# Substitutions in a minibinder against a TfoX/Sxy family protein

The binder covers a largely nonpolar patch of strands and loops on a TfoX/Sxy family protein from Phaeodactylibacter sp., together with a nearby loop of aromatic and acidic residues. Every structure and every judgment of binding here comes from computation, with no experiment behind it.

Target sequence: MEKNTTFANRENYLNYILGQLSELDNFTFRKMIGGIGFFRDELMFGAIIGGKLRFRASAACAEQCGTTSYLFDEWARQSCEVPENVIEDKAVLKSWAERSIALLERGKERA

Starting binder, 89 residues: NNNSSLSSKELSYELAEVRFALSGTYIKLREYAEEGGSESIVESQIESMRKLLKKYPKRGRKRLKKMVERMKGKPELRELAEEFEKLVN

The binder's first helix makes most of the contact. Its Phe20 lies among target Met32, Gly34, Gly35, Met44 and Ile49. On one side binder Tyr13 meets target Phe39, and on the other binder Tyr26 meets the target loop around Leu71. The second helix touches target Ile33, and the third reaches target Phe72. Each candidate makes substitutions in the binder and is compared with the working design, the best one so far.

1. The candidate has lysine in place of Arg70, a third-helix residue that rests on target Phe72 and hydrogen-bonds to the backbone of target Leu71 and Phe72. It ranks about the same, so arginine stays. Lysine keeps only the packing on Phe72. Losing the hydrogen bonds may be offset by relief from the like charge of target Arg77.

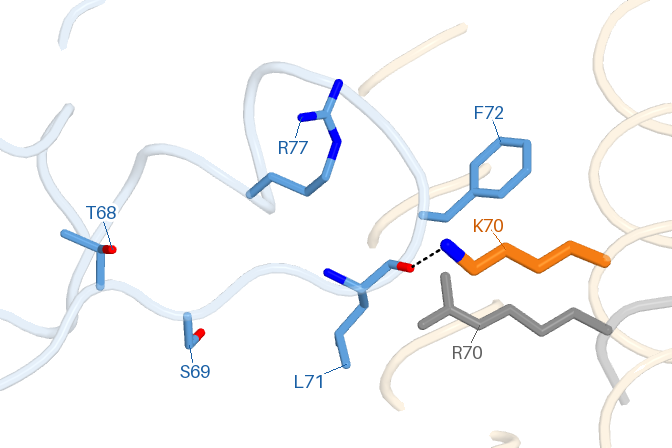
Lysine (orange) in place of Arg70 (gray), with target residues including Leu71, Phe72 and Arg77 in blue. The close-ups each come from a single predicted structure, whose polar contacts are dashed; only those that persist from model to model count as bonds in the text.

2. Tryptophan goes in place of Tyr13, which lies against target Arg30, Phe39 and Glu42. This candidate ranks higher and becomes the working design. The new ring trades Glu42 for target Met32, while binder Lys9 gains a salt bridge to Glu42 and binder Ser23 settles against target Asp73. A broader nonpolar ring may suit this spot, though the neighboring gains could matter too.

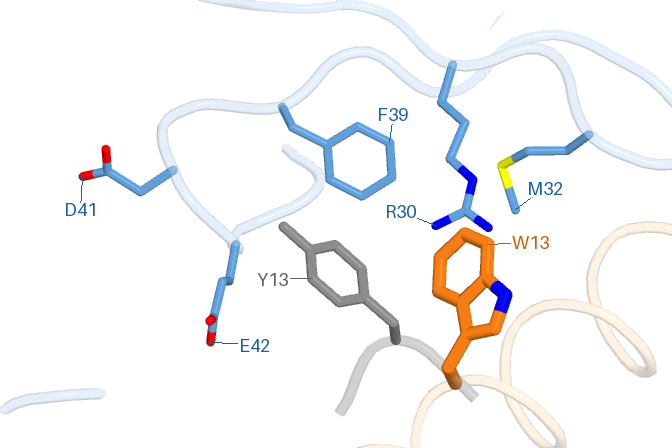
Tryptophan in place of Tyr13, near target Arg30, Met32, Phe39 and Glu42.

3. On the first helix, phenylalanine stands in place of Arg19, which only grazes target Phe72. The result is a far poorer predicted binder and is set aside. The ring reaches target Ile49, Asp73, Trp75 and Ala76, but binder Trp13, Ser23 and Lys28 lose contacts. Removing a positive charge beside an acidic stretch may cost more than the added packing returns.

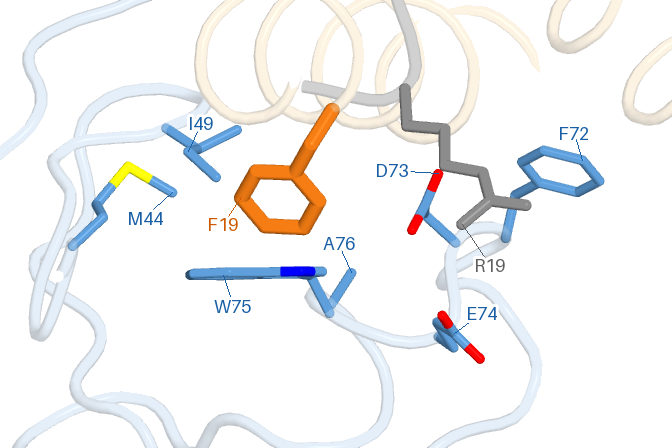
Phenylalanine in place of Arg19, near target Ile49, Phe72, Asp73 and Trp75.

4. This candidate combines proline in place of Trp13, valine in place of Phe20, arginine in place of Ser48 and phenylalanine in place of Met67. Trp13 touches target Arg30, Met32 and Phe39, and Phe20 covers the central patch. Ser48 on the second helix brushes target Ile33 and Gly34, and Met67 on the third brushes target Phe72. The ranking is essentially unchanged, and nothing is kept. In a shifted pose, Pro13 hardly reaches the target, Val20 remains on the patch, Arg48 presses on Ile33 and Gly34, and Phe67 has no stable contact. Gains and losses may be cancelling.

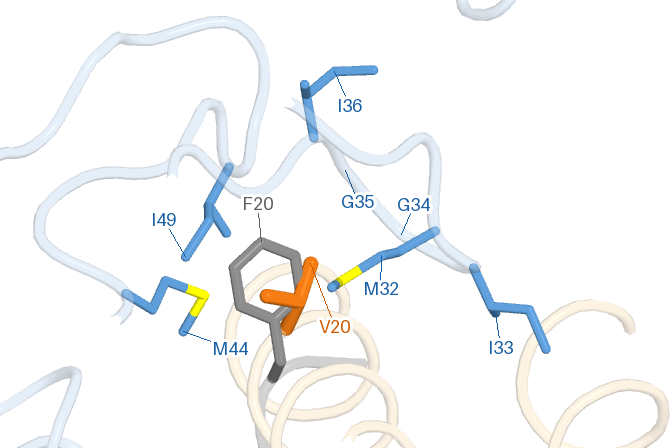
Valine in place of Phe20, near target Met32, Gly34, Gly35 and Met44.

5. Lysine is tried in place of Ser23, a first-helix residue lying against target Asp73. It comes out behind in the prediction, and serine stays. The lysine contacts target Ile49 instead of pairing with the aspartate, and binder Trp13 loses target Met32. The position probably suits a short polar group, and an opposite charge nearby does not guarantee a salt bridge.

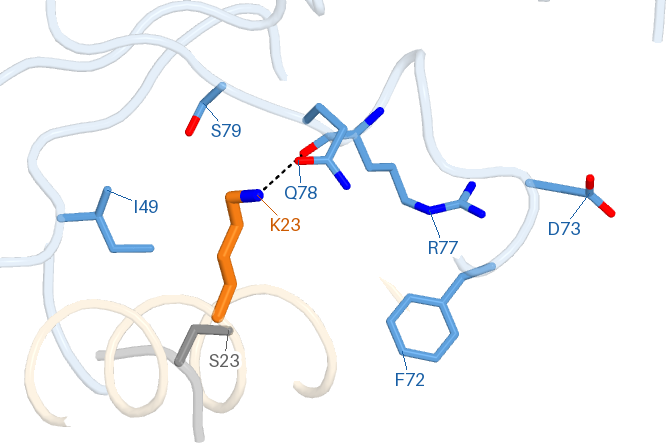
Lysine in place of Ser23, near target Ile49 and Asp73.

6. The substitution is tyrosine in place of Phe20, whose ring contacts target Met32, Gly34, Gly35, Met44, Ala47 and Ile49. The candidate ranks far lower and is dropped. It has no reliably modelled pose, so new contacts cannot be read. The added hydroxyl plausibly finds neither room nor a hydrogen-bond partner in the patch.

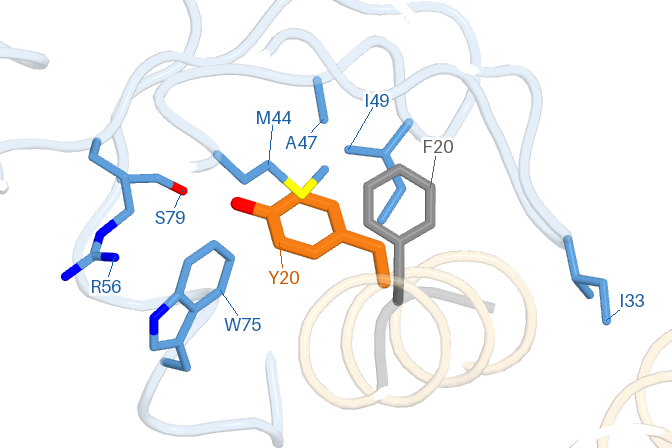
Tyrosine in place of Phe20, near target Met44, Ala47 and Ile49.

7. Glutamate goes in place of Asn1, in the binder's terminal loop, which has no lasting contact with the target. The two designs rank about level, and asparagine stays. Glutamate is equally detached, which probably explains the lack of effect.

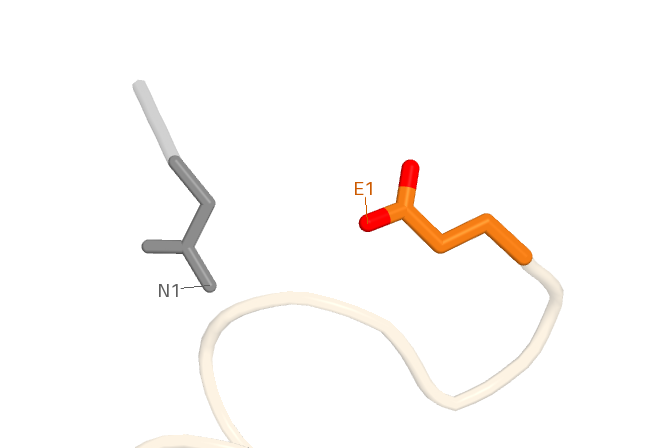
Glutamate in place of Asn1, with the old binder laid onto the new pose and no target residue near enough to draw.

8. Tryptophan is tried in place of Phe20, on the central patch around target Met32, Met44 and Ile49. It is predicted to destabilize the complex greatly and is not kept. The binder cannot be placed with confidence. Taken with the tyrosine result, this suggests there is little room for anything larger than phenylalanine.

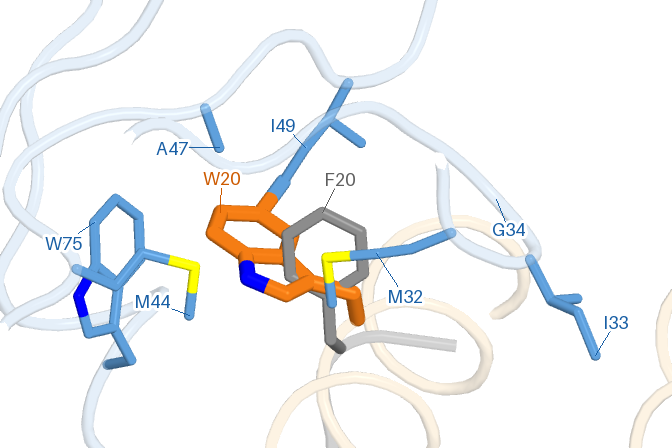
Tryptophan in place of Phe20, near target Met32, Met44, Ile49 and Trp75.

9. The candidate carries serine in place of Arg19, which lightly touches target Phe72. It ranks worse, so arginine remains. Serine contacts target Asp73, but binder Ser23 loses its packing there, and binder Lys9 loses its salt bridge to target Glu42. Both a large and a small neutral residue have now fallen behind here, suggesting that the positive charge is useful.

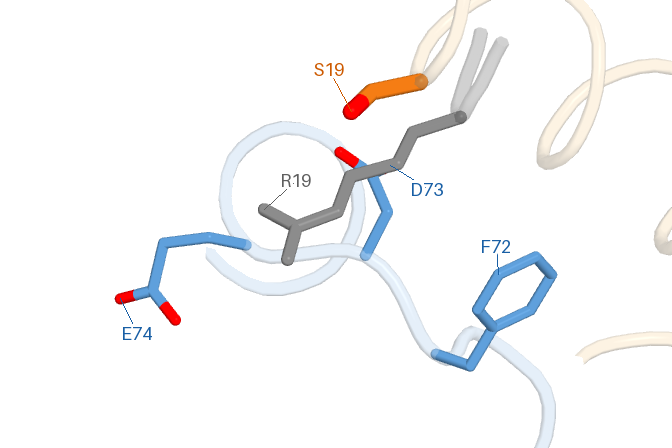
Serine in place of Arg19, near target Phe72, Asp73 and Glu74.

10. On the second helix, alanine stands in place of Leu52, which leans on target Ile33. This comes out far behind in the prediction, and leucine stays. Alanine still touches Ile33, and binder Ser23 loses its packing on target Asp73, so the contacts hardly explain so large a drop. Leucine's bulk may cover Ile33 more fully or brace the binder's helices.

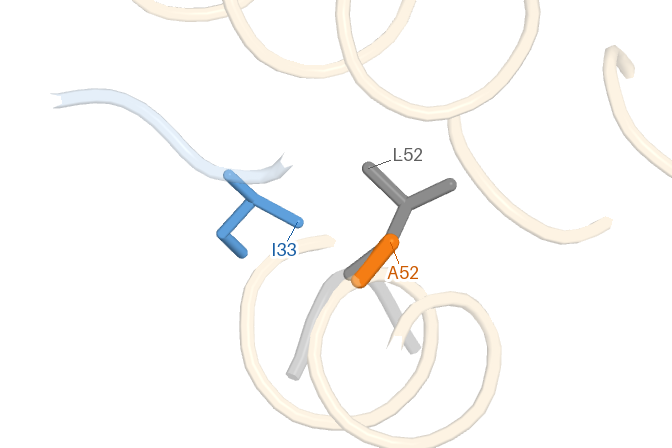
Alanine in place of Leu52, beside target Ile33.

11. Valine goes in place of Phe20, this time alone, where the ring spans the target patch from Met32 to Ala47 and Ile49. The candidate is a better predicted binder and becomes the working design. Valine keeps all of the ring's partners except Ala47. Binder Ala16 now meets target Phe39 and Met44, and binder Arg19 forms a salt bridge with target Asp73, although binder Lys9, Trp13 and Ser23 give up contacts. A smaller nonpolar residue probably lets the helix sit closer.

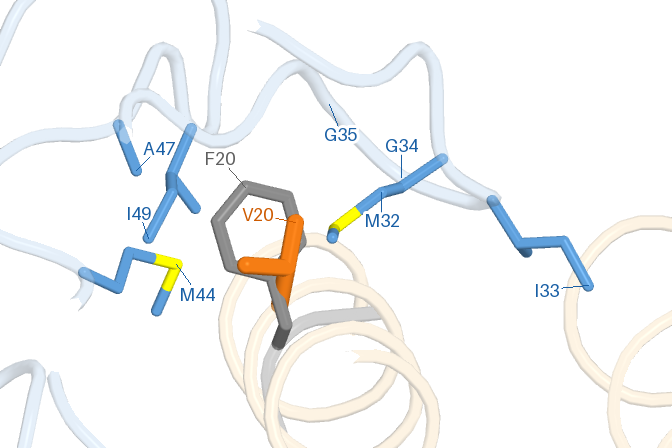
Valine in place of Phe20, near target Met32, Met44, Ala47 and Ile49.

12. The first helix receives arginine in place of Ser12, tyrosine in place of Trp13, arginine in place of Leu15 and lysine in place of Tyr26. Ser12 touches target Glu42, Trp13 touches target Arg30 and Phe39, Leu15 has no regular partner, and Tyr26 lies on target Tyr70, Leu71 and Phe72. The combination comes out ahead in the prediction and is carried forward whole. The pose shifts, with Arg12 on Glu42 and Arg15 still free. Tyr13 adds packing on Glu42 and a hydrogen bond to the backbone of target Asp41, while Lys26 bonds to the backbone of Leu71 and touches target Asp73. Binder Arg19 moves its salt bridge to target Glu74, and binder Ser23 hydrogen-bonds to Asp73. Added positive charge and hydrogen bonds may suit these acidic edges, but no single substitution can be credited.

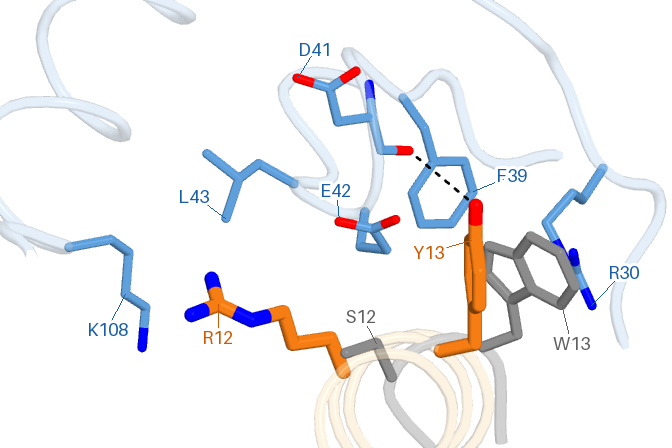
Tyrosine in place of Trp13 and arginine in place of Ser12, near target Arg30, Phe39, Asp41 and Glu42.

13. Valine is tried in place of Gly24, a first-helix residue that just brushes target Gly34 and Ile49. The candidate ranks lower, and glycine stays. Valine packs against both, but binder Val20 loses Gly34, binder Ile27 loses Ile49, and binder Ala21 loses its backbone hydrogen bond to target Ile33. The added side chain seems to wedge the helix away from the surface.

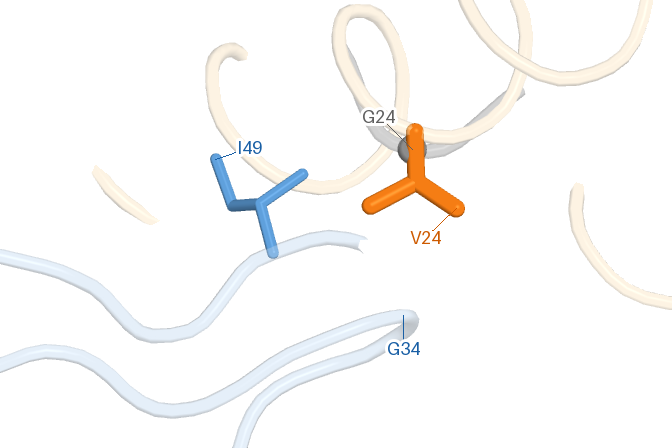
Valine in place of Gly24, near target Gly34 and Ile49.

14. The substitution is valine in place of Ala16, which nestles against target Phe39 and Met44. This gives a poorer predicted binder, so alanine remains. Valine adds target Met32, but binder Tyr13 loses target Glu42 and binder Arg19 loses its salt bridge to target Glu74. Extra bulk beneath the helix likely disturbs contacts on either side.

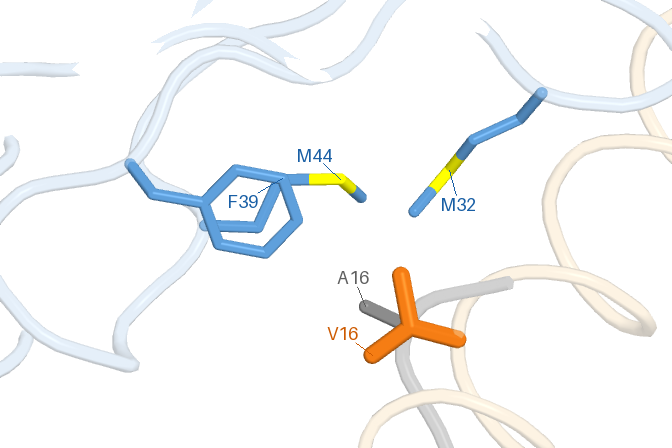
Valine in place of Ala16, near target Met32, Phe39 and Met44.

15. This candidate has phenylalanine in place of Arg12, aspartate in place of Val20, lysine in place of Arg63 and isoleucine in place of Leu77. Arg12 touches target Glu42, Val20 occupies the central patch, Arg63 on the third helix forms a salt bridge with target Glu74, and Leu77 in a loop covers target Tyr70 and Leu71. It ranks far worse and is dropped. No trustworthy pose emerges. Burying aspartate's charge in the nonpolar patch is a likely cause, though the other substitutions may contribute.

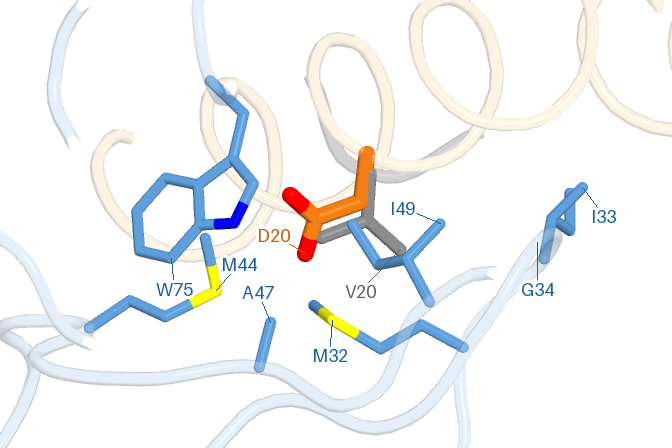
Aspartate in place of Val20, with the candidate laid onto the earlier design's pose, near target Met32, Met44 and Ile49.

16. Here aspartate goes in place of Glu17, leucine in place of Ile27, tryptophan in place of Arg63 and serine in place of Leu77. On the first helix, Glu17 lies along target Met32 and Ile33 and bonds to the Ile33 backbone, and Ile27 touches target Ile49. Arg63 pairs with target Glu74, and Leu77 covers target Tyr70 and Leu71. The set is predicted to destabilize the complex greatly and is discarded. Asp17 keeps the hydrogen bond but loses packing on Ile33, Leu27 scarcely reaches Ile49, Trp63 has no stable partner, and Ser77 retains only Tyr70. Binder Arg19 also loses target Glu74 and Trp75. Thinner packing and broken salt bridges probably add up.

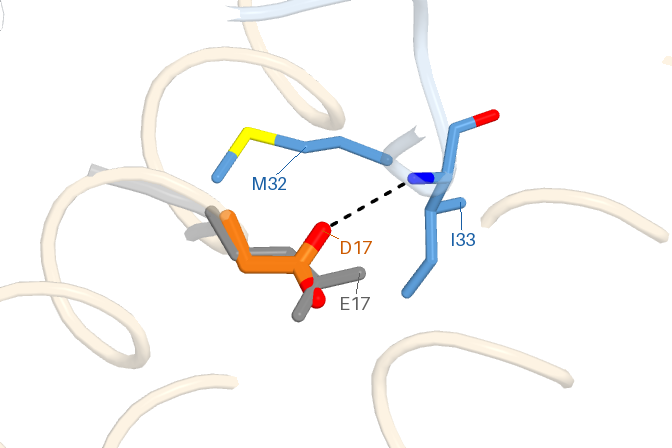
Aspartate in place of Glu17, near target Met32 and Ile33.

17. On the second helix, leucine stands in place of Lys51, which skims target Ile33. The prediction hardly moves, and lysine stays. Leucine makes the same glancing contact, so the position seems too peripheral for a nonpolar group to help.

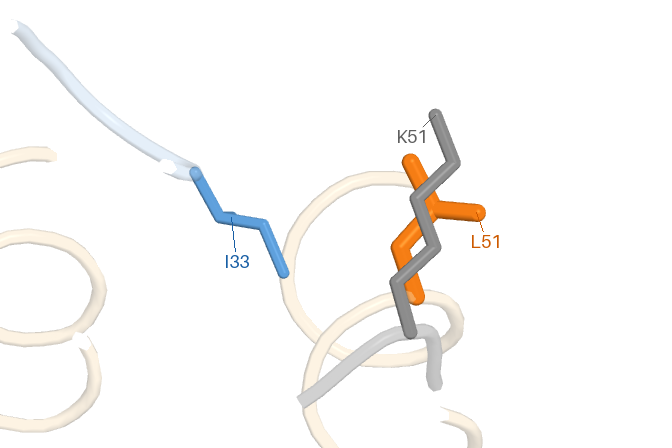
Leucine in place of Lys51, beside target Ile33.

18. The candidate combines tyrosine in place of Glu17, tyrosine in place of Lys26, phenylalanine in place of Ser48 and valine in place of Lys74. Glu17 and Lys26 bond to the target backbone at Ile33 and Leu71 respectively, Ser48 grazes Ile33, and Lys74 in a loop rests on target Tyr70 and Leu71. It ranks far lower, and nothing is kept. In a shifted pose, Tyr17 touches only target Met32, Tyr26 lies on target Tyr70 through Phe72, Phe48 meets target Ile33 and Gly34, and Val74 loses contact. Both backbone bonds disappear, and binder Val20 loses target Gly34 and Ile49. New hydrogen bonds from binder Arg30 and Glu34 apparently do not compensate, though the cost cannot be assigned to one substitution.

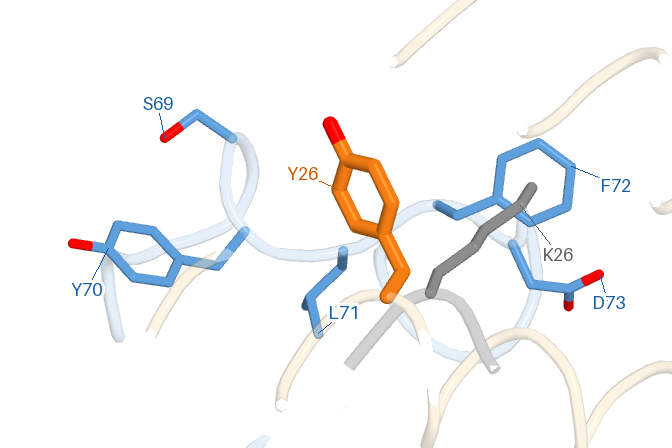
Tyrosine in place of Lys26, near target Tyr70, Leu71, Phe72 and Asp73.

19. Phenylalanine goes in place of Tyr13, which contacts target Arg30, Phe39 and Glu42 and bonds to the backbone of target Asp41. The candidate ranks about the same, and tyrosine stays. Phenylalanine keeps the packing without the hydrogen bond, suggesting that the ring does most of the work.

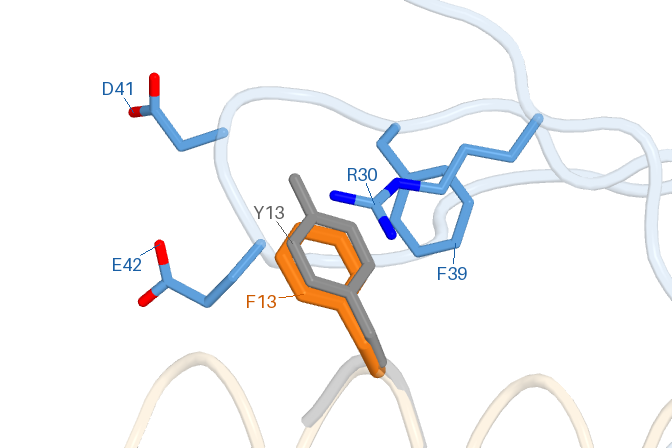
Phenylalanine in place of Tyr13, near target Arg30, Phe39, Asp41 and Glu42.

The best design is candidate 12, which ranks far higher than the start and has a confidently predicted interface. It carries arginine in place of Ser12, arginine in place of Leu15, valine in place of Phe20 and lysine in place of Tyr26, with position 13 back at its original tyrosine.

Final binder: NNNSSLSSKELRYERAEVRVALSGTKIKLREYAEEGGSESIVESQIESMRKLLKKYPKRGRKRLKKMVERMKGKPELRELAEEFEKLVN

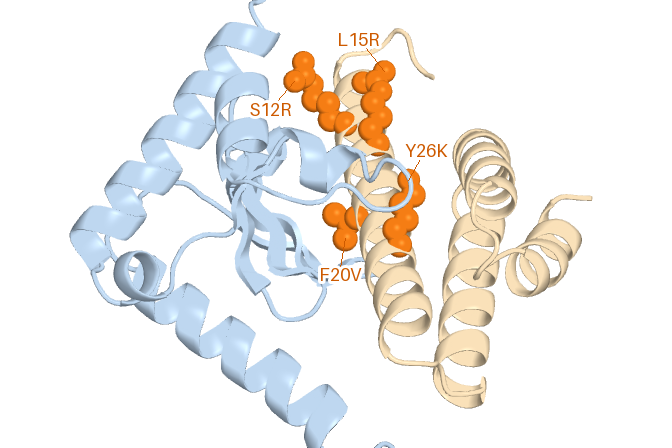
The final complex, with the target in pale blue, the binder in pale orange and side chains that differ from the start as orange spheres.

Against this target, the predictions favor a first helix that lies close to the nonpolar patch, with compact binder residues underneath: Val20, Ala16 and Gly24. They favor an aromatic ring at binder position 13, beside target Phe39, and a full-sized leucine at binder position 52, against target Ile33. Around the rim, the preferred design bonds Glu17 and Lys26 to the target backbone, keeps a short Ser23 beside target Asp73, and pairs Arg19 and Arg63 with target Glu74, although the evidence for binder positions 17, 26 and 63 comes only from combined substitutions. The changes to avoid in the binder, by these predictions, are larger rings and probably charge at position 20, added bulk at 16 or 24, lysine at 23, trimming Leu52, and removing the positive charge at 19.